# Fitting an antibody to an acylphosphatase

The starting design is an antibody Fv, the paired heavy-chain and light-chain variable domains, modelled against an acylphosphatase from Lactobacillales. All structures and outcomes here are computed, and none is measured.

Target sequence: MRAVTLKATGRVQGVGFRWATKVAADKCGVNGIVRNLMDGSVFIEAEGEDQRVQVFIDVVRQSPTDFGKVKHLEVHEVEPQNYHDFRITN

Starting design: VH: EVQLLESGPELVRLGASVKVSCKASGYTSDYAFMYWVKQSHGKSLEWIGYIFVPDDDTSYNQKFKGKATLTVDKSSSTAFMHLNSLTSEDSAVYYCARLEFNDDEPTIFDYWGQGTSVTVSS VL: DIVMTQAAPSVPVTPGESVSISCRSSKSALYFGLFDRLYWFLQRPGQSPQLLIYRGSNRFSGVPDRFSGSGSGTAFTLRISKVEAEDVGVYYCMQVDDEPFTFGGGTKLDVK

In silico complex, binder last:
């Protein structure tokens, strides 16, 4: 079990990023949340099997949308929250 | 509904420059891509590049770097493509297109201008 | 550059019949094994292109159910069931996986 938070900065709002992140998370088998922040960034909590979490981080880093662009990605290891699905919040 | 109106046909001299405009009307999102496509007579479509409206970030097909320059005037909701040093190979119809995303749904909104014919005479 | 190949430049069809249009990519358009970054457009005679299918199989808003996209990776198909006279035009596939974005050569649907 691995749990991370991600903060994506760049062309990440208004380009379908949260929706595509949820699709990527569901296909990777990763649980958590994704939401927009007021500073124009996107915040993600993700947890699951170590390799699945790593694939998910890689997808997010290179952007899950067709036209989004992640210029910077902060990744922090955290304790699991025991999510049962992946949801778009706010 | 968004509509894109391109500037009218251009007949230009070899070696000259031309600036094609693409005005968006109707409800528009600040989060949009304006991309441009070339179609030579009877041929397929070629992607020229795009400009992302909020930050003017551009991406160009290498084939058109140095040939085309993309800009946007947000106050008039108008995108521009400038073509320099025209040759007969630049004679084509040029389309602008506008790509908007719905951030919470799996759909995209893709709108096209009517096309601008550019004819380069020798 | 990724080469998009539509092997058939023209396909004749009678109204009411079904047709399939093929598109092949020189490189997989399947991003991380999760997403096909492949679009389909129709250009009717004298008109601008219009989007039909995005991400391989998703119909764009307002596109009739008779249009469907399928395939993945390097091979994609646009199927048109019960073809109508208004479906005449040139169909293009486009990849948006890697820049420069590229179109196929087009397949003309010749509705008789």
């Amino acid at each position: 079990m691995r749990a991370v938070t991600l903060k994506a900065t760049g062309r990440v709002q208004g380009v379908g990023f949260r929706w595509a992140t949820k699709v990527a998370a569901d296909k990777c088998g990763v649980n958590g949340i994704v939401r927009n922040l007021m500073d124009g960034s996107v915040f993600i909590e993700a947890e699951g099997e170590d390799q699945r979490v790593q694939v998910f981080i890689d997808v997010v880093r290179q952007s899950p949308t067709d036209f989004g662009k992640v210029k910077h990605l902060e990744v922090h290891e955290v304790e699991p929250q025991n999510y049962h699905d992946f949801r778009i919040t706010n | 509904e968004v509509q894109l109106l391109e500037s009218g046909p251009e007949l230009v001299r070899l070696g000259a420059s031309v600036k094609v405009s693409c005005k968006a009307s109707g409800y528009t999102s600040d989060y949009a891509f304006m991309y441009w496509v070339k179609q030579s007579h009877g041929k397929s479509l070629e992607w020229i590049g795009y400009i992302f409206v909020p930050d003017d970030d551009t991406s160009y097909n290498q084939k058109f770097k140095g040939k085309a320059t993309l800009t946007v005037d947000k106050s008039s909701s108008t995108a521009f493509m400038h073509l320099n040093s025209l040759t007969s190979e630049d004679s084509a119809v040029y389309y602008c297109a506008r790509l908007e995303f719905n951030d919470d749904e799996p759909t995209i909104f893709d709108y096209w201008g009517q096309g601008t014919s550019v004819t380069v005479s020798s | 550059d990724i080469v998009m190949t539509q092997a058939a430049p023209s396909v004749p069809v009678t109204p009411g019949e079904s047709v399939s249009i093929s598109c092949r990519s020189s490189k997989s358009a399947l991003y991380f094994g999760l997403f096909d970054r492949l679009y389909w457009f129709l250009q009717r005679p004298g008109q601008s292109p219009q989007l039909l299918i995005y991400r391989g199989s998703n119909r764009f808003s307002g596109v009739p159910d008779r249009f469907s996209g399928s395939g993945s990776g390097t091979a994609f198909t646009l199927r048109i069931s019960k073809v109508e006279a208004e479906d005449v035009g040139v169909y293009y596939c486009m990849q948006v996986d890697d820049e420069p974005f590229t179109f196929g050569g087009g397949t003309k649907l010749d509705v008789k």

Numbering runs sequentially along each chain. Heavy-chain Phe33, Tyr50 and Phe52 gather around the target's Arg11–Gly16 loop, while heavy-chain Asp103 reaches the start of the following helix. A second target loop carries Asp66, which pairs with light-chain Arg37 and Arg55, and Phe67, which touches both chains. The light-chain CDR-L1 loop lies against the target's helices.

Each step mutates the best design so far, called the template, and is compared with it.

## Step 1

Problem: Is heavy-chain Pro54→Ala + Asp57→Glu + Asp104→Glu beneficial, detrimental or neutral?

Solution: Neutral, by prediction, so the template stays. Glu57 in CDR-H2 keeps the salt bridges to target Arg11 and Lys69 and adds target Lys71. Glu104 in CDR-H3 still pairs with target Arg18, and position 54 makes no steady contact either way. Both acids keep their charge, and their extra reach brings no evident gain.

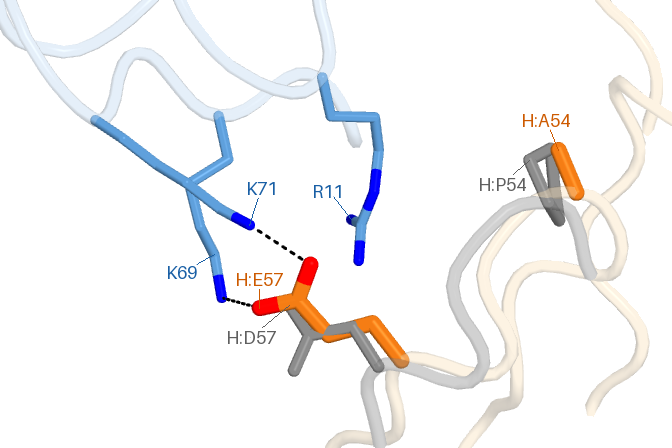
Heavy-chain Asp57→Glu and Pro54→Ala with target Arg11, Lys69 and Lys71; in close-ups, old side chains are gray, new ones orange and target residues blue. Dashes in these pictures mark polar contacts in a single prediction; the description keeps to bonds found in a majority of the models.

## Step 2

Problem: If we introduce heavy-chain Asp57→Trp + Asp103→Glu + Glu105→Tyr, should the binder improve?

Solution: No, expect a large decline. Uncharged Trp57 gives up the salt bridges to target Arg11 and Lys69. Glu103 still pairs with target Arg18 but loses the hydrogen bonds to the backbone of target Gly16 and Phe17, perhaps because it is too long. Position 105 only grazes target Trp19, before and after.

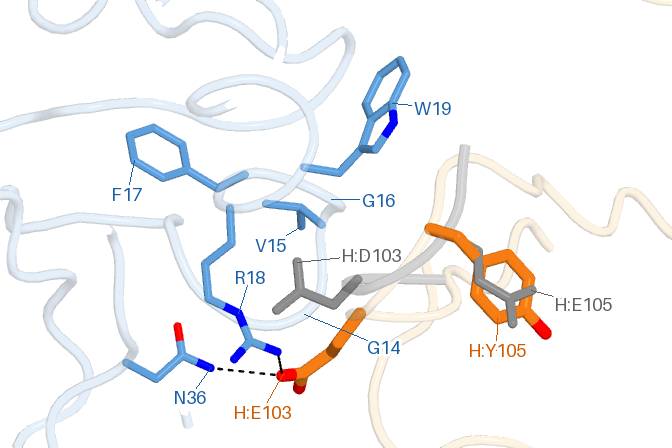
Heavy-chain Asp103→Glu and Glu105→Tyr with target Gly14 through Trp19 and Asn36.

## Step 3

Problem: How does heavy-chain Asp104→Glu + light-chain Leu34→Glu + Val96→Ser compare with the template?

Solution: It probably underperforms. In CDR-L1, Leu34 rests on target Ala24 and Lys27, whereas Glu34 touches only target Val23, a nonpolar partner ill suited to a charge. Ser96 in CDR-L3 hydrogen-bonds to target Asp66 but lets go of target Phe67. Heavy-chain Glu104 loses the salt bridge to target Arg18 that it kept in step 1, so its behavior seems to depend on context.

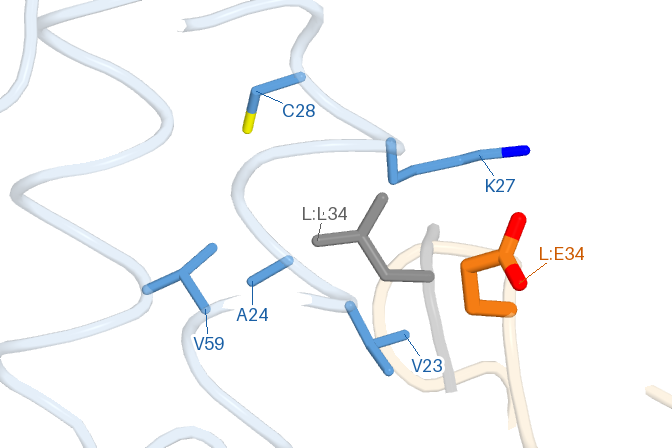
Light-chain Leu34→Glu with target Val23, Ala24, Lys27, Cys28 and Val59.

## Step 4

Problem: Which label fits light-chain Arg37→Thr + Arg55→Thr: beneficial, detrimental or neutral?

Solution: Beneficial, in the prediction, and this becomes the template. Both arginines, in CDR-L1 and CDR-L2, pair with target Asp66 and hydrogen-bond to the nearby backbone. Neither threonine makes a steady contact, but the pose shifts: light-chain Phe32 gains target Ala24 and Lys27, and heavy-chain Phe101 gains target Gly16. Two long, charged side chains may have been holding the antibody in a less favorable position.

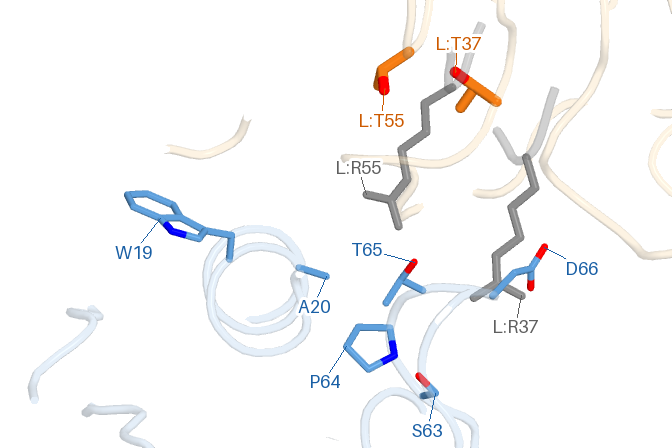
Light-chain Arg37→Thr and Arg55→Thr with target Trp19, Ala20 and Ser63 through Asp66.

## Step 5

Problem: Should we expect heavy-chain Phe33→Glu + Phe52→Asn to improve the binder?

Solution: No, expect a steep decline. Both rings cover target Arg11 and Val15, and Phe33 in CDR-H1 also meets target Phe67. The mutant cannot be placed reliably, so its contacts are unknown. Polar replacements plausibly dismantle a hydrophobic patch that anchors the antibody.

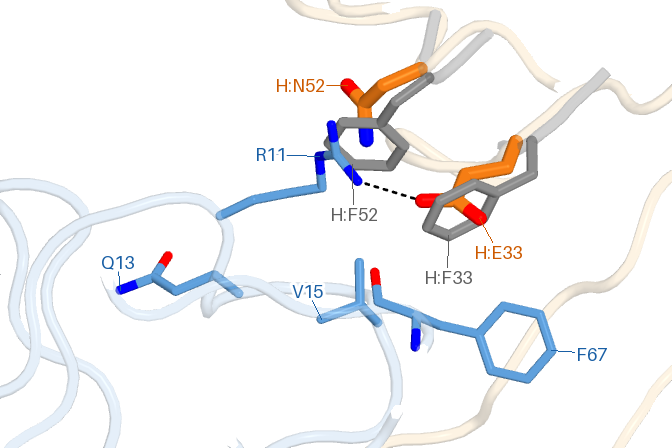
Heavy-chain Phe33→Glu and Phe52→Asn with target Arg11, Gln13, Val15 and Phe67.

## Step 6

Problem: Evaluate heavy-chain Leu99→Tyr + light-chain Tyr31→His against the template.

Solution: It probably falls short. Heavy-chain Tyr99 touches target Phe67, as leucine did. Light-chain position 31 trades a backbone hydrogen bond with target Lys27 for packing and hydrogen bonds along target Pro64–Asp66. The pose shifts, and light-chain Phe32 leaves target Ala24, Lys27 and Cys28. The new contacts apparently fail to repay the cost of the changes.

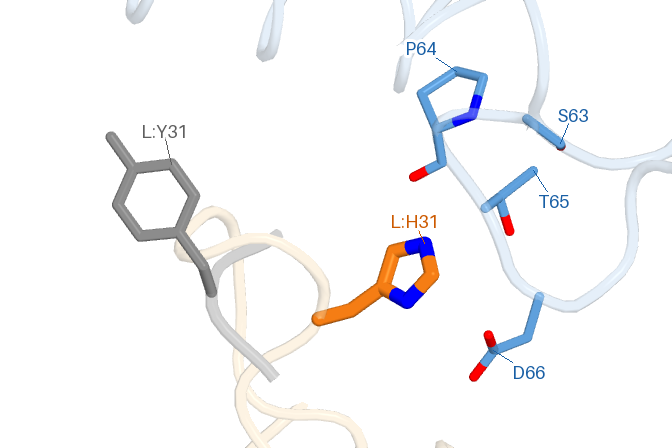
Light-chain Tyr31→His with target Ser63 through Asp66, the old binder laid onto the new pose.

## Step 7

Problem: Would you call light-chain Asp97→Glu + Phe101→Leu beneficial, detrimental or neutral?

Solution: Detrimental, as modelled. In CDR-L3, Asp97 only skims target Asp66, but the longer Glu97 brings its negative charge close to that acid. Leu101 loses the ring's packing on target Asp66 and Phe67, and the pose shifts. Repulsion and lost packing could each contribute.

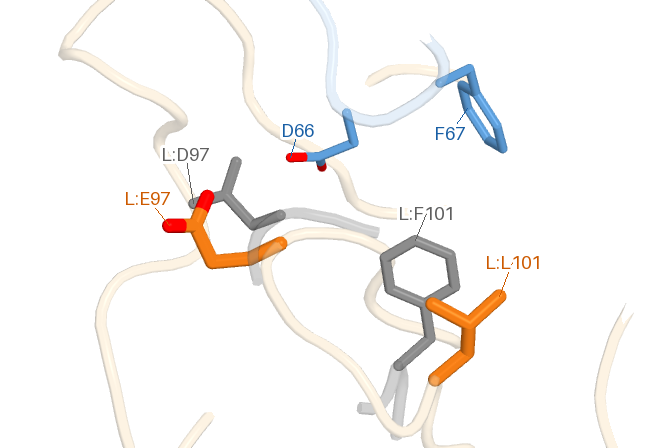
Light-chain Phe101→Leu and Asp97→Glu with target Asp66 and Phe67.

## Step 8

Problem: If we introduce light-chain Phe32→Leu + Thr55→Arg, should the binder improve?

Solution: Yes, improvement is expected, and both mutations enter the template. Leu32 touches target Gln62 instead of the ring's partners, target Ala24, Lys27, Cys28 and Val59. The restored Arg55 now lies against target Trp19, a surface that suits arginine's flat, charged tip. Heavy-chain Asp103 also gains hydrogen bonds to the backbone of target Val15, Phe17 and Trp19, so some benefit may arise far from the mutations.

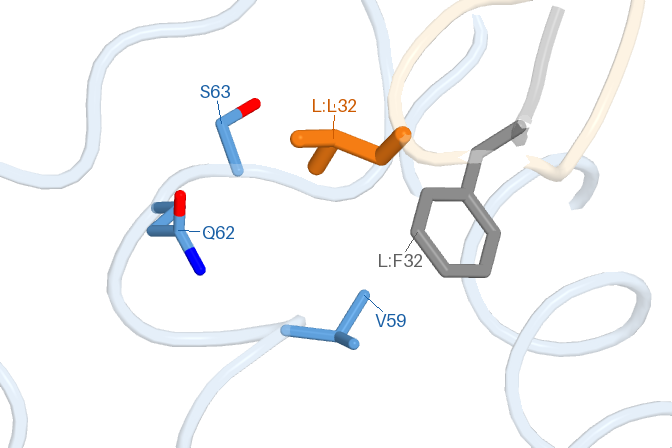
Light-chain Phe32→Leu with target Val59, Gln62 and Ser63, the old binder laid onto the new pose.

## Step 9

Problem: How does heavy-chain Phe101→Tyr + light-chain Tyr31→His fare against the template?

Solution: It probably underperforms. Heavy-chain Tyr101 stays on target Val15 and Phe67 and adds a hydrogen bond to target Asp66. Light-chain His31 keeps its packing but loses the bond to target Thr65's backbone, while heavy-chain Asp103 loses its bond to target Phe17. His31 also features in step 6, which casts suspicion on it without isolating it.

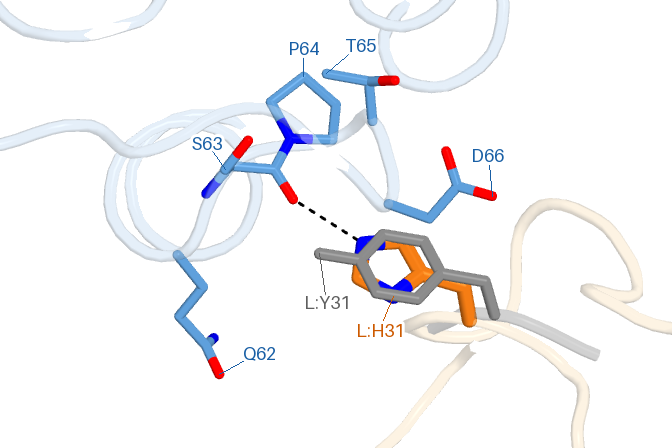
Light-chain Tyr31→His with target Gln62 through Asp66.

## Step 10

Problem: Choose a label for heavy-chain Tyr31→Lys + Tyr50→Phe + light-chain Arg55→Ser: beneficial, detrimental or neutral.

Solution: Detrimental, by prediction. Heavy-chain Lys31 keeps target Gly14 but loses target Gln13. Lacking a hydroxyl, Phe50 cannot hydrogen-bond to target Arg11 and touches target Phe67 instead. Light-chain Ser55 no longer reaches target Trp19. Each mutation surrenders a contact, so the blame cannot be assigned.

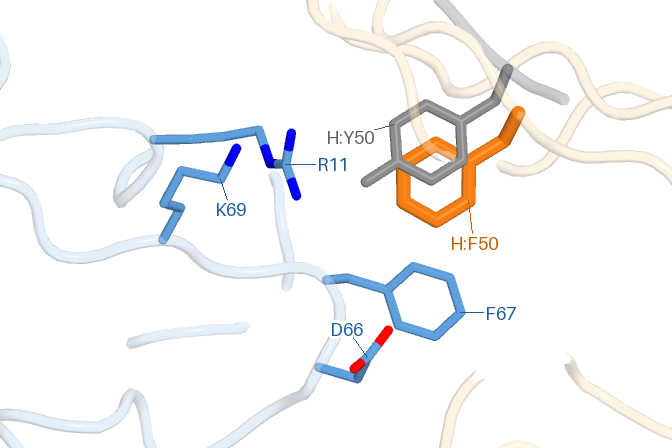
Heavy-chain Tyr50→Phe with target Arg11, Asp66, Phe67 and Lys69.

## Step 11

Problem: Should heavy-chain Asp57→Thr + Pro106→Ala improve the binder?

Solution: No, expect no meaningful change, and the template stays. Thr57 replaces the salt bridges to target Arg11 and Lys69 with a hydrogen bond to the arginine. Ala106 touches target Trp19 as proline did. Together with steps 1 and 2, this suggests that a polar partner for target Arg11 is enough at position 57.

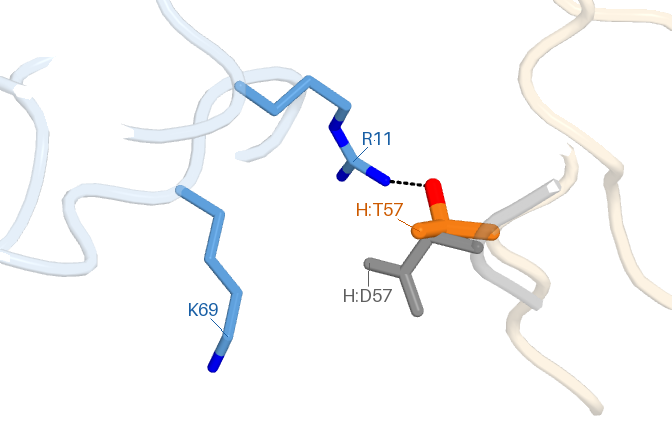
Heavy-chain Asp57→Thr with target Arg11 and Lys69.

## Step 12

Problem: Evaluate heavy-chain Ala32→Phe + Phe109→Leu + light-chain Leu32→Phe against the template.

Solution: It probably falls far behind. Light-chain position 32 touches target Gln62 with either side chain, and neither heavy-chain position has a steady target contact before or after. The contacts do not explain the drop. Changing side-chain volume in CDR-H1 and at the base of CDR-H3 might disturb the antibody's own packing.

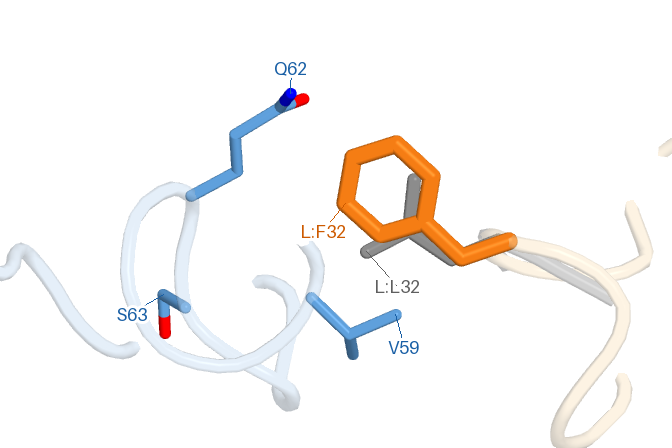
Light-chain Leu32→Phe with target Val59, Gln62 and Ser63.

## Step 13

Problem: Is heavy-chain Phe101→Val + light-chain Val96→Thr + Glu99→Ala beneficial, detrimental or neutral?

Solution: Beneficial, as modelled, and all three join the template. Heavy-chain Val101 keeps target Val15 and Phe67 with less bulk. Light-chain Thr96 hydrogen-bonds to target Asp66 while still touching target Phe67, plausibly because it combines valine's branched shape with serine's hydroxyl. Light-chain position 99 has no steady contact either way. Heavy-chain Asp103 also gains a backbone bond with target Arg18, and the credit belongs to the set.

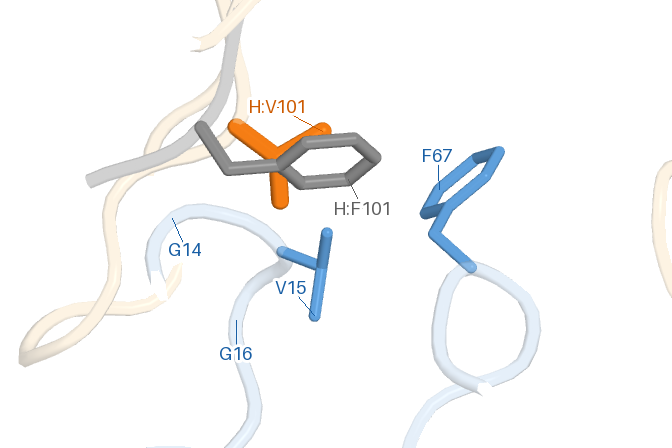
Heavy-chain Phe101→Val with target Gly14, Val15, Gly16 and Phe67.

## Step 14

Problem: If we introduce heavy-chain Phe33→Leu + light-chain Thr96→Met, should we expect improvement?

Solution: No, expect a decline. Heavy-chain Leu33 keeps target Phe67 but loses target Arg11 and Val15. Light-chain Met96 also keeps target Phe67 but lacks the hydroxyl that bonded to target Asp66. Being nonpolar does not seem sufficient for these roles.

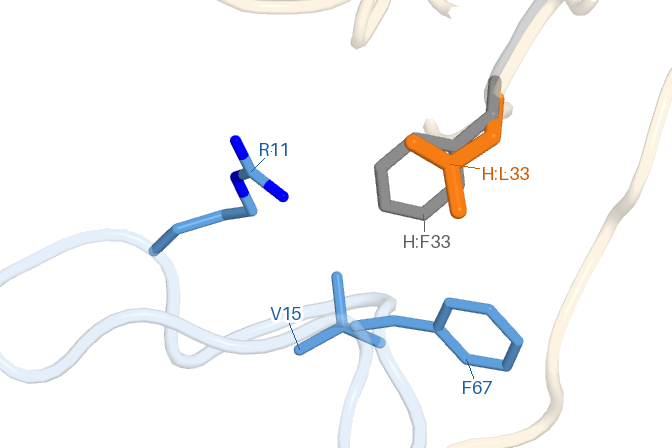
Heavy-chain Phe33→Leu with target Arg11, Val15 and Phe67.

## Step 15

Problem: How does heavy-chain Phe33→Leu + light-chain Phe35→Ile compare with the template?

Solution: It probably does worse. Light-chain Ile35 preserves the ring's contacts with target Trp19 and Ala20, while heavy-chain Leu33 again loses target Arg11 and Val15, making it the likelier cause. Light-chain Arg55 regains a salt bridge to target Asp66 without rescuing the design.

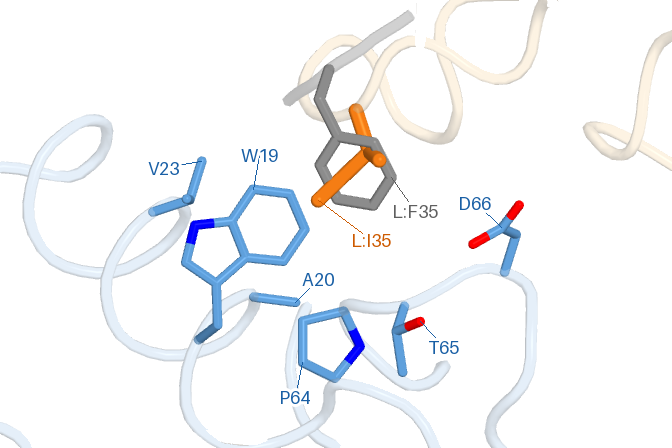
Light-chain Phe35→Ile with target Trp19, Ala20, Val23 and Pro64 through Asp66.

## Step 16

Problem: Which label fits heavy-chain Phe33→Tyr + light-chain Leu34→Ile: beneficial, detrimental or neutral?

Solution: Strongly detrimental, by prediction. Heavy-chain Tyr33 keeps the ring's contacts and adds a hydrogen bond to target Phe67's backbone, yet light-chain Thr96 and Phe101 both lose that residue. Light-chain Ile34 trades target Ala24 and Pro64 for target Lys27. Either the added hydroxyl or the altered branching may unsettle a close fit.

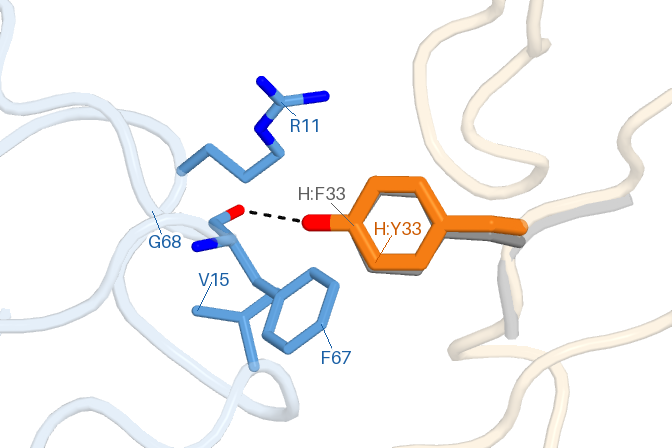
Heavy-chain Phe33→Tyr with target Arg11, Val15, Phe67 and Gly68.

## Step 17

Problem: Should we expect heavy-chain Phe33→Leu + Asp103→Leu to improve the binder?

Solution: No, expect a decline. Leu33 again reaches only target Phe67. Asp103 hydrogen-bonds along the target backbone from Gly14 to Trp19 and to target Asn36, and pairs with target Arg18. Leu103 holds none of this. Backbone amides at the start of a helix generally welcome a negative charge, though Leu33's presence hides how much losing it costs.

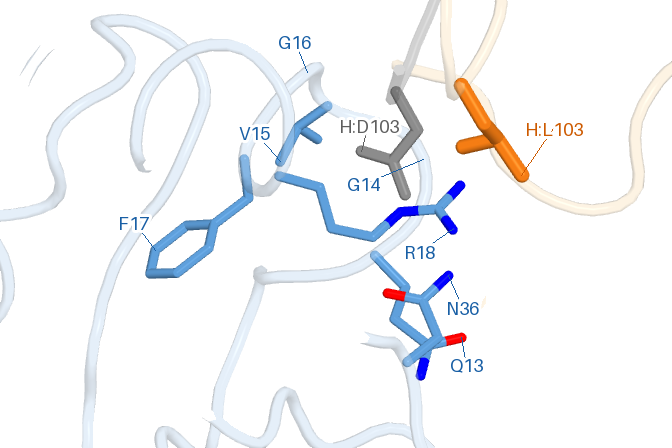
Heavy-chain Asp103→Leu with target Gln13 through Arg18 and Asn36.

## Step 18

Problem: Evaluate heavy-chain Asn102→Asp + Asp104→Tyr against the template.

Solution: It probably matches the template, which is retained. Position 102 only brushes target Gly16 in either form, and Tyr104 rests on target Ile88 as aspartate did. Heavy-chain Asp103 loses its bond to target Asn36 and its backbone bond with target Arg18 at no clear cost. Its two neighbors appear tolerant of change.

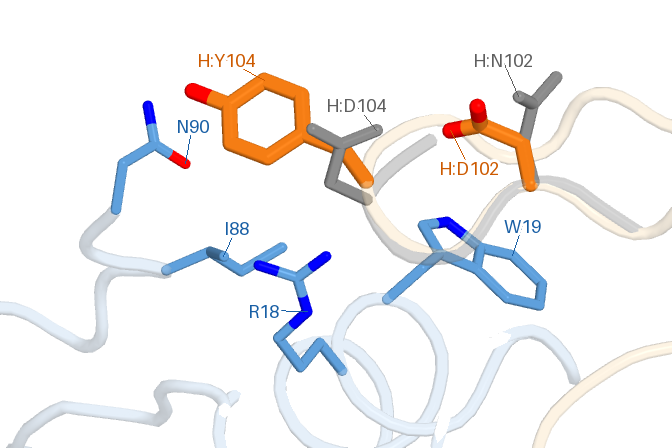
Heavy-chain Asp104→Tyr and Asn102→Asp with target Arg18, Trp19, Ile88 and Asn90.

## The resulting design

The best design is the template from step 13, predicted to be far better than the start and to have a confidently modelled interface. It carries heavy-chain Phe101→Val + light-chain Phe32→Leu + Arg37→Thr + Val96→Thr + Glu99→Ala, with light-chain Arg55 removed and then restored.

Final sequence: VH: EVQLLESGPELVRLGASVKVSCKASGYTSDYAFMYWVKQSHGKSLEWIGYIFVPDDDTSYNQKFKGKATLTVDKSSSTAFMHLNSLTSEDSAVYYCARLEVNDDEPTIFDYWGQGTSVTVSS VL: DIVMTQAAPSVPVTPGESVSISCRSSKSALYLGLFDTLYWFLQRPGQSPQLLIYRGSNRFSGVPDRFSGSGSGTAFTLRISKVEAEDVGVYYCMQTDDAPFTFGGGTKLDVK

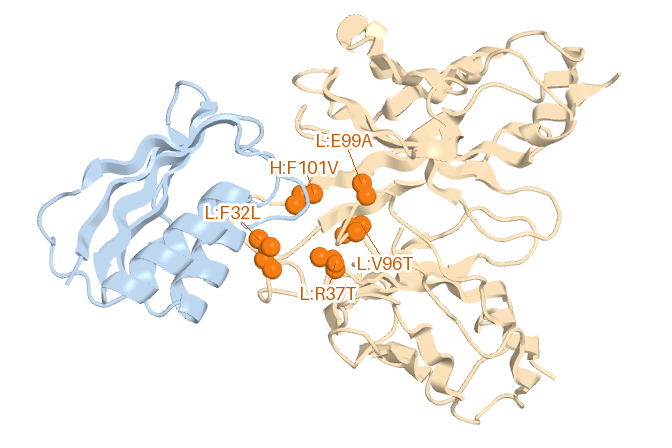
The whole final complex, with the target pale blue, the binder pale orange and side chains that differ from the start as orange spheres.

## What this target wants

Because mutations arrive in groups, these preferences are inferences. The predictions favor a close nonpolar fit around target Val15 and Phe67, supplied by heavy-chain Phe33, Phe52, Leu99 and Val101 and light-chain Phe101. Every design that replaces heavy-chain Phe33 fares worse.

They favor a short acid at heavy-chain 103 for the backbone leading into target Arg18. Target Arg11 is served by heavy-chain Tyr50 and an acid or small polar residue at heavy-chain 57. Around target Asp66, they favor light-chain Thr37, Thr96 and Tyr31, with light-chain Arg55 resting on target Trp19. Light-chain Leu32 and Leu34 supply packing against the helices.

The predictions discourage bringing an acid close to target Asp66, putting charges on the nonpolar patches, and lengthening heavy-chain Asp103 or removing its charge. They also caution against resizing residues that may support the loops. An extra salt bridge or hydrogen bond is no guarantee of better predicted binding, especially when packing elsewhere is lost.